Editing a helical minibinder against a sugar transporter subunit

The starting design was a 90-residue minibinder that laid two helices against the helical surface of its target, subunit IIA of a PTS lactose/cellobiose transporter from Bacillota. Every structure and effect on binding described here is a computed estimate, and none was measured.

Target sequence: MEGIELIAFDIISNVGMAKSLAVEALRDVREGKYDEAEKKMNEASECLVKGHHAHTSLIQKEAAGEKVEFSLIIMHAEDQMMAAETIKSLIEEMIEMFKQLNDK

Starting design: GSDEAKELLDRIDSLAVLMKEVYKRFERVNILFLSFLSRASSSSDSDAKEEAKELFKFFFARQQQYLEILKDLAETMKEIVEKLEEMDDD

On the binder's first helix, L8, I12, L15, L18, M19 and V22 covered a hydrophobic strip formed by target I87, L90, M94 and M97. Binder R11 paired with target E93 at one end, and binder R25 and R28 with target D79 at the other. The second helix ran from target F9 and I12, past H76 and the basic R27 and R30, to F98 and L101.

The first variant, E79Q, gave a predicted interface about as good as that of the starting design, which remained the best design so far. On the binder's second helix, E79 had formed a salt bridge with target R30, whereas the neutral glutamine rested against target F98. Binder E75 also lost its bridge to R30, but binder T76 and the D72 backbone gained hydrogen bonds to it, which may have compensated.

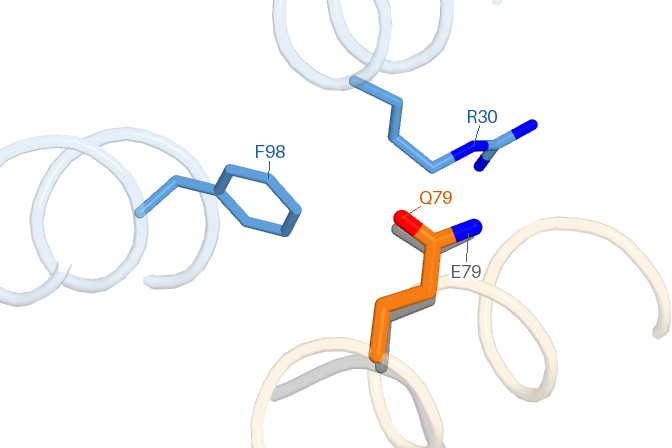
Binder E79Q beside target R30 and F98, with the old side chain in gray, the new one in orange and target residues in blue. The close-ups each come from a single predicted structure, whose polar contacts are dashed; only those that persist from model to model count as bonds in the text.

Against the best design so far, L15Y was predicted to make a much poorer binder, and it was dropped. L15, on the first helix, had nestled among target L90, E93, M94 and M97. The variant could not be placed reliably on the target, perhaps because a large ring with a polar tip did not fit this mostly hydrophobic spot.

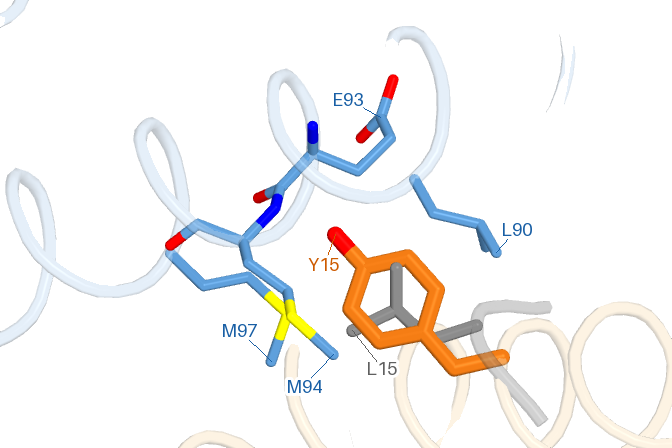
Binder L15Y with target L90, E93, M94 and M97.

Introducing D72E/I80L increased the predicted affinity, and both edits were carried forward. On the second helix, E72 kept the aspartate's contact with target V23 and its salt bridges to R27 and R30. Binder L80 still touched target M94 and M97 but exchanged L101 for F98. The longer acid may have reached the arginines more comfortably, or leucine may have fitted better; the two effects could not be separated.

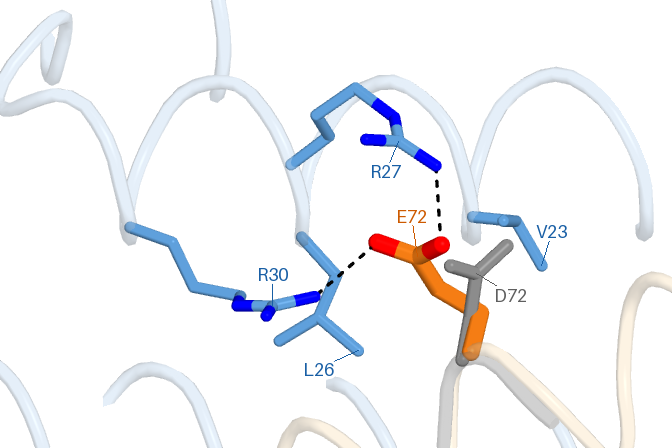
Binder D72E with target V23, L26, R27 and R30.

According to the model, R11E probably lowered affinity sharply, and it was rejected. Binder R11 had bridged to target E93, lain against M97 and hydrogen-bonded to Q100. No dependable arrangement emerged for the variant. The likely reason was that the charge reversal replaced attraction with repulsion near target E93 and E96.

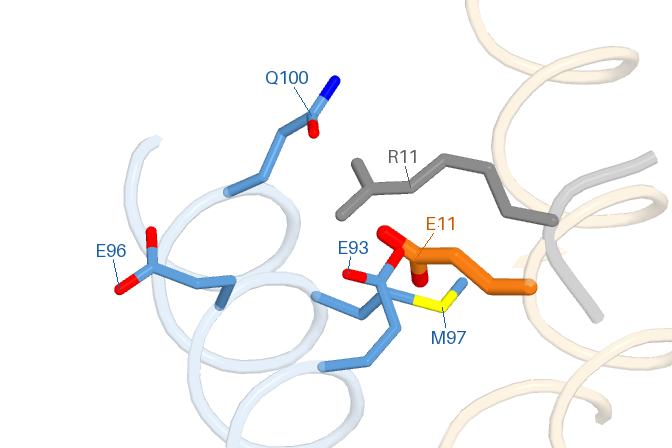
Binder R11E, laid onto the earlier design's pose, with target E93, E96, M97 and Q100.

The predicted interface for R11V/S35T/E79S was far worse than that of the best design so far, and the edits were discarded. Binder S35 had only grazed target L72, while binder E79 had engaged target R30 and F98. The model found no convincing placement. Valine could not supply the charge or reach of binder R11, a plausible cause, though the other edits may have contributed.

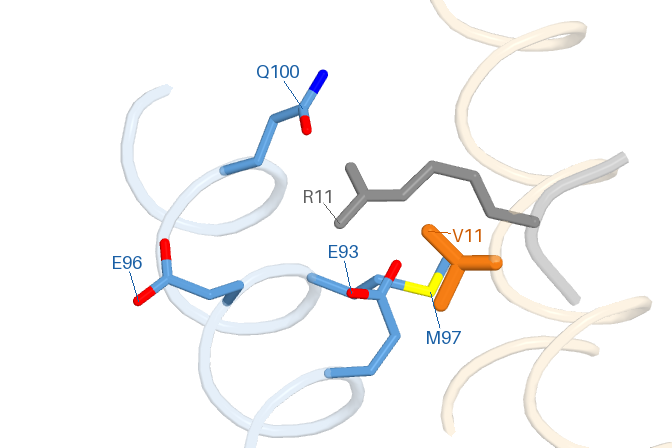
Binder R11V, laid onto the earlier design's pose, with target E93, E96, M97 and Q100.

L15V was expected to leave a much weaker binder and was not kept. Here too the docking was uncertain. Valine is hydrophobic but shorter than leucine, so it may have underfilled the space between target L90 and M94. Together with the tyrosine result, this suggested a narrow size preference.

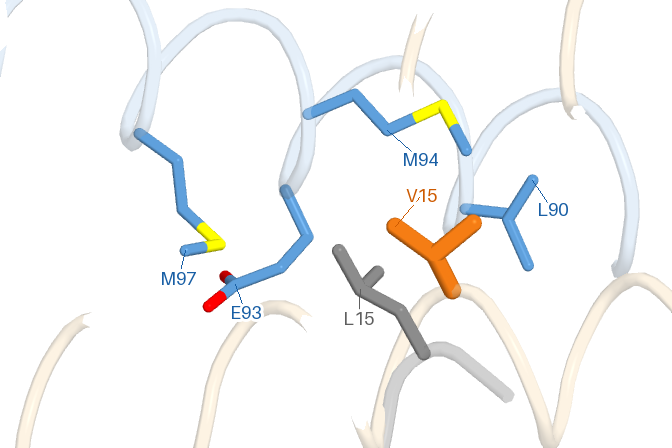
Binder L15V, laid onto the earlier design's pose, with target L90, E93, M94 and M97.

Introducing R62D raised the predicted affinity, making this the best design so far. The arginine, on the second helix, had leaned on target I12. Aspartate instead touched and hydrogen-bonded to target H76, while binder Q65 gained packing and a hydrogen bond with target K19. An acid probably suited this area because it could accept a bond from the histidine and removed a positive charge near the lysine.

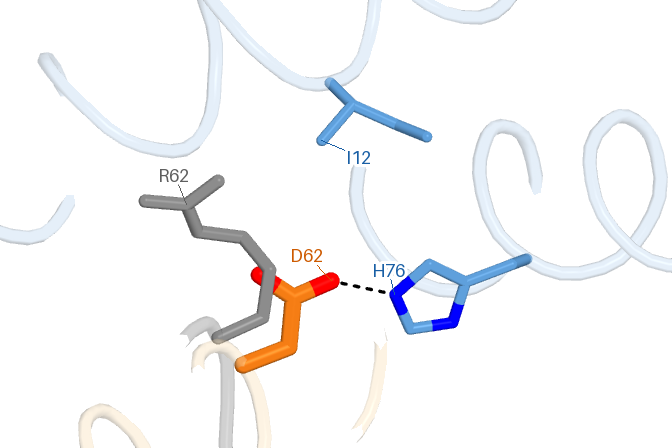
Binder R62D with target I12 and H76.

In the model, V22W/D62H probably reduced affinity greatly, and the pair was set aside. On the first helix, W22 touched target I87 as valine had. Binder H62 gave up target H76 for a hydrogen bond to Q80, and more distant contacts disappeared, including that of binder L8 with target M97. Either the bulky tryptophan or the loss of the acid could have unsettled the fit.

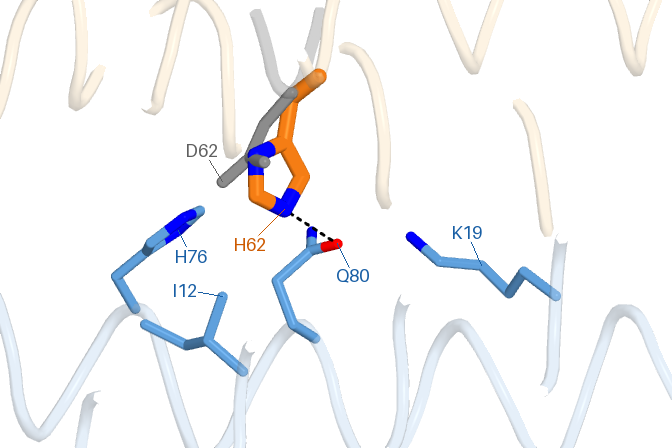
Binder D62H with target I12, K19, H76 and Q80.

The computed interface for Y66S was roughly equal to that of the best design so far, which stayed in place. Binder Y66, on the second helix, had only brushed target D79, Q80 and A83. Serine made no lasting contact, and binder Q65 lost a hydrogen bond to target S20. The ring apparently contributed little in this design.

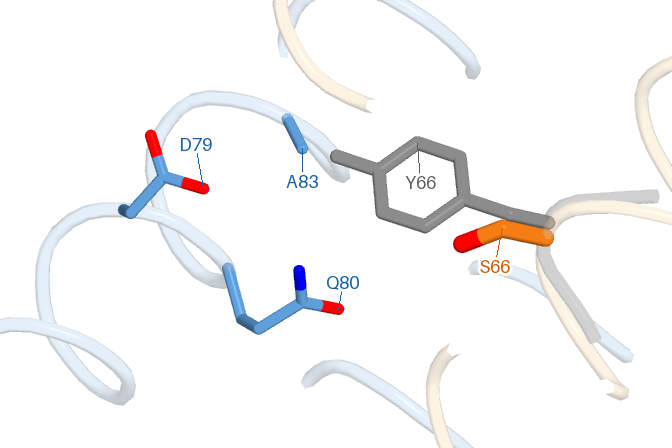
Binder Y66S with target D79, Q80 and A83.

L15M/F58Y/L73M was predicted to leave binding about unchanged and was not adopted. Binder M15 retained target L90, E93 and M94 but lost M97. On the second helix, Y58 kept target F9 and I73 but lost I12, and M73 matched leucine's contacts with target L90, I91 and M94. Methionine's flexibility may have let it stand in for leucine at both sites.

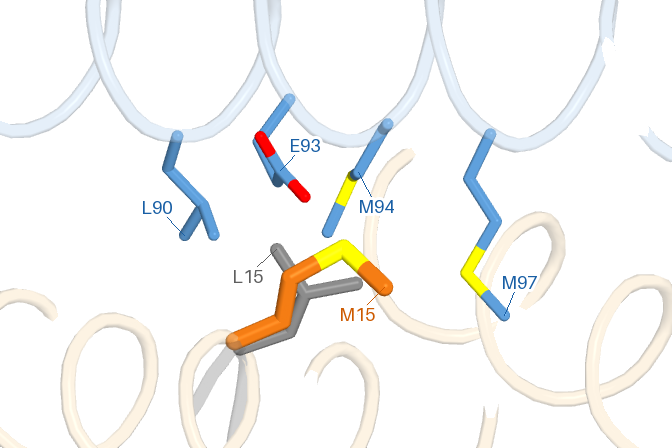
Binder L15M with target L90, E93, M94 and M97.

Introducing I12D/L73F/E79Y cut the predicted affinity drastically, so none of these edits survived. With no trustworthy complex to inspect, only the old contacts offered clues. Binder D12 put a charge where isoleucine had covered target M97, F73 added bulk near target L90, I91 and M94, and Y79 removed an acid beside target R30. The first two seemed the likelier culprits, since losing that acid had been tolerated in E79Q.

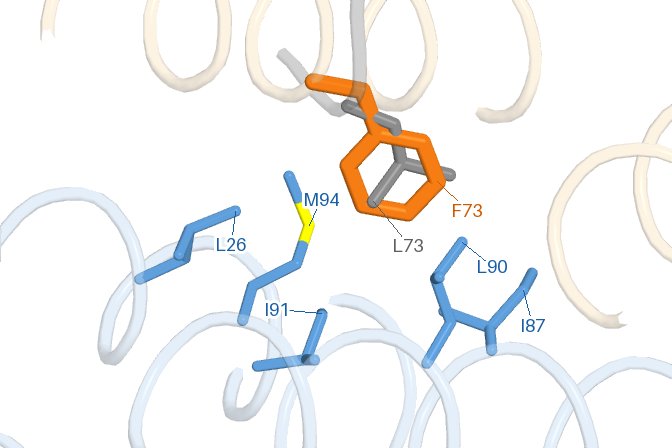
Binder L73F with target L26, I87, L90, I91 and M94.

By the model's estimate, L15I/F58L/D62E probably boosted affinity greatly, and all three edits entered the best design so far. Binder I15 held target L90, E93 and M94 but not M97. Binder L58 kept target F9 and I12 while releasing I73, and E62 preserved the hydrogen bond to target H76. Binder L73 and M77 also shed some packing, so the contacts did not explain the gain. A subtler improvement in fit was possible, but no single edit could be credited.

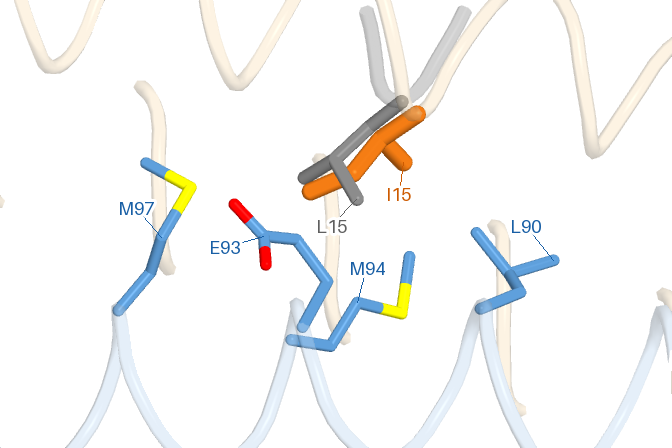
Binder L15I with target L90, E93, M94 and M97.

The modelled interface for V29K was far worse than that of the best design so far, and the edit was dropped. V29, on the first helix, had scarcely reached target H76 and Q80. Lysine gained a hydrogen bond to H76 and a salt bridge to target D79, but binder R28 lost its own bridge to D79, L58 left target F9, and Y66 lost a bond to target Q80. The lysine may have competed for an acid already served by the binder's arginines.

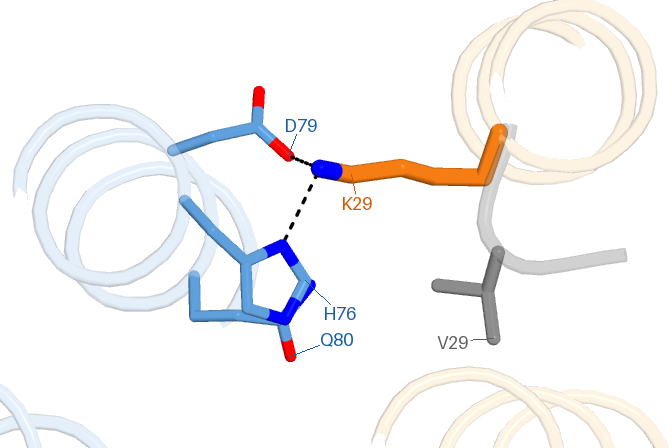
Binder V29K with target H76, D79 and Q80.

Compared with the best design so far, R11E/F59I was predicted to give a poorer binder and was not retained. Binder I59 still touched target H76, as phenylalanine had. E11, however, hardly met the target, forfeiting the arginine's bridges to target E93 and E96 and its bond to Q100. Given the earlier result for R11E alone, the charge reversal was the likelier cause.

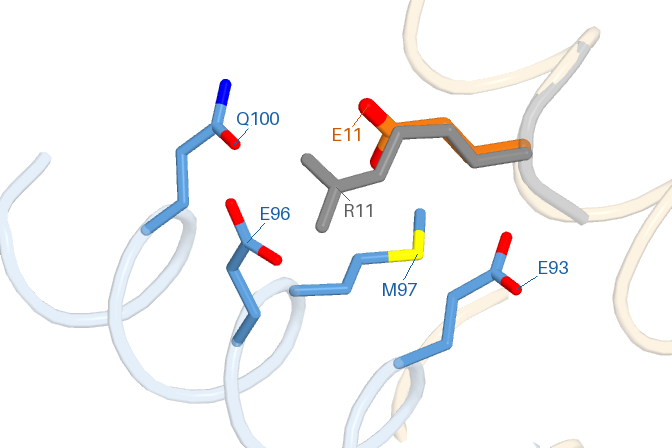
Binder R11E with target E93, E96, M97 and Q100.

Introducing M87G decreased the predicted affinity, so methionine stayed. At the end of the second helix, M87 had only skimmed target L101, and glycine made no consistent contact. Binder R11 and Y66 lost hydrogen bonds to target Q100 and Q80, respectively, although some packing appeared elsewhere. So small a local change explained little, but glycine may have loosened the helix end.

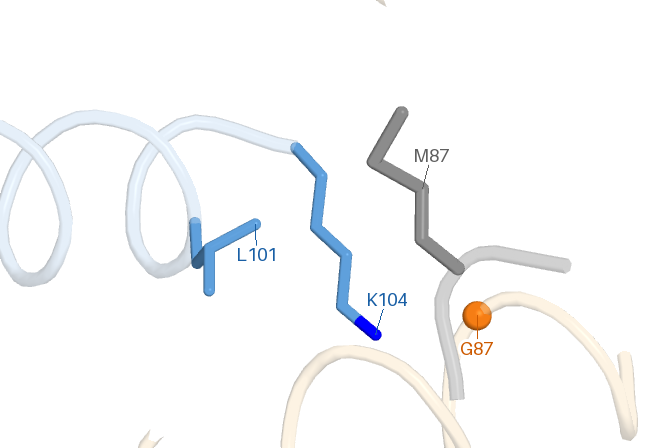
Binder M87G with target L101 and K104.

The model suggested that L8E/L80M/K83I probably lowered affinity, and the variant was discarded. Binder E8 traded leucine's packing on target M97 for a salt bridge to K104. Binder M80 added target L101 to its contacts, while I83 kept target F98 and L101 but could not hydrogen-bond to N102 as lysine had. The new contacts may not have repaid those losses, though the edits were not tested separately.

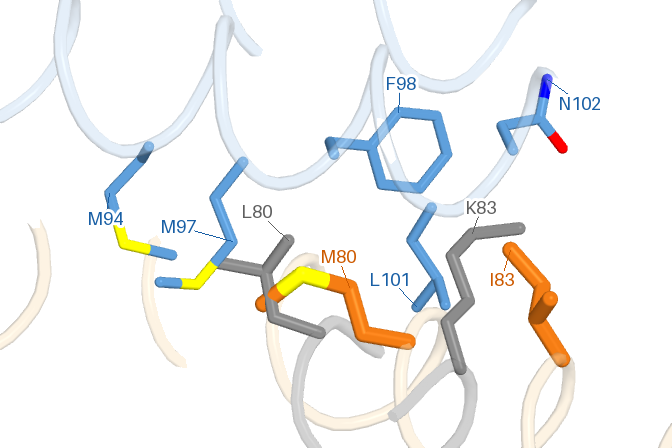
Binder L80M/K83I with target M94, M97, F98, L101 and N102.

The predicted interface for F33K/T76V was worse than that of the best design so far, and neither edit was kept. Position 33, on the first helix, made no persistent target contact before or after. Binder V76 stayed near target R30 but exchanged L26 and M94 for F98, while binder L8 and I12 lost target M97. Either removing threonine's hydroxyl or disturbing the binder's own packing at position 33 might have shifted the helices.

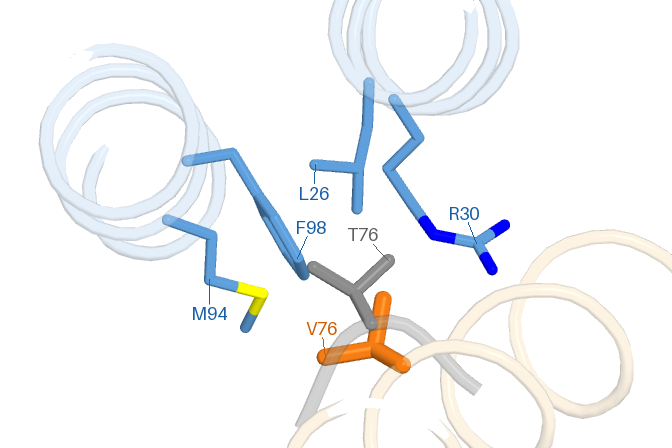
Binder T76V with target L26, R30, M94 and F98.

The best design overall was the one reached with L15I/F58L/D62E. It differed from the start by L15I/F58L/R62E/D72E/I80L, had a confidently modelled interface and was predicted to bind far better.

Final design: GSDEAKELLDRIDSIAVLMKEVYKRFERVNILFLSFLSRASSSSDSDAKEEAKELFKLFFAEQQQYLEILKELAETMKELVEKLEEMDDD

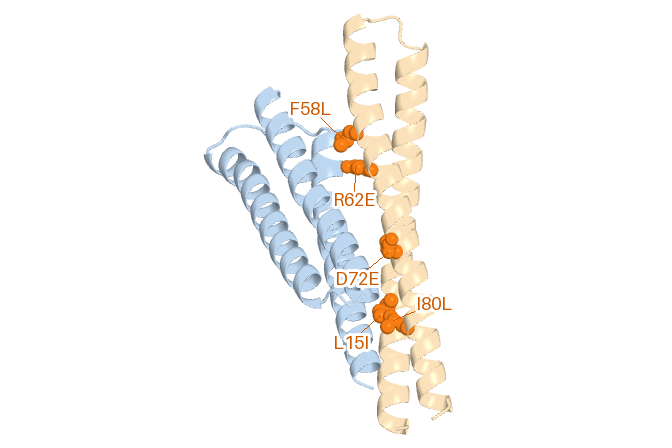
The final complex, with the target in pale blue, the binder in pale orange and side chains that differ from the start as orange spheres.

For this target, the predictions favor medium-sized hydrophobic side chains over target L90, M94, M97 and F98, supplied by binder positions 8, 12, 15, 73 and 80. Position 15 appears especially selective: leucine, isoleucine and methionine were accommodated, while valine and tyrosine were not. Leucine at binder 58 appears sufficient to cover target F9 and I12.

Around this core, the predictions favor arginine at binder 11 facing target E93 and E96, an acid at binder 62 beside target H76, and an acid at binder 72 facing target R27 and R30. The ring at binder 66 and the charge at 79 seemed dispensable when tested. The predictions argue against an acid at binder 11, lysine at 29 and glycine at 87. Less certainly, since those edits came in groups, they also discourage acids at binder 8 and 12 and large rings at 22 and 73.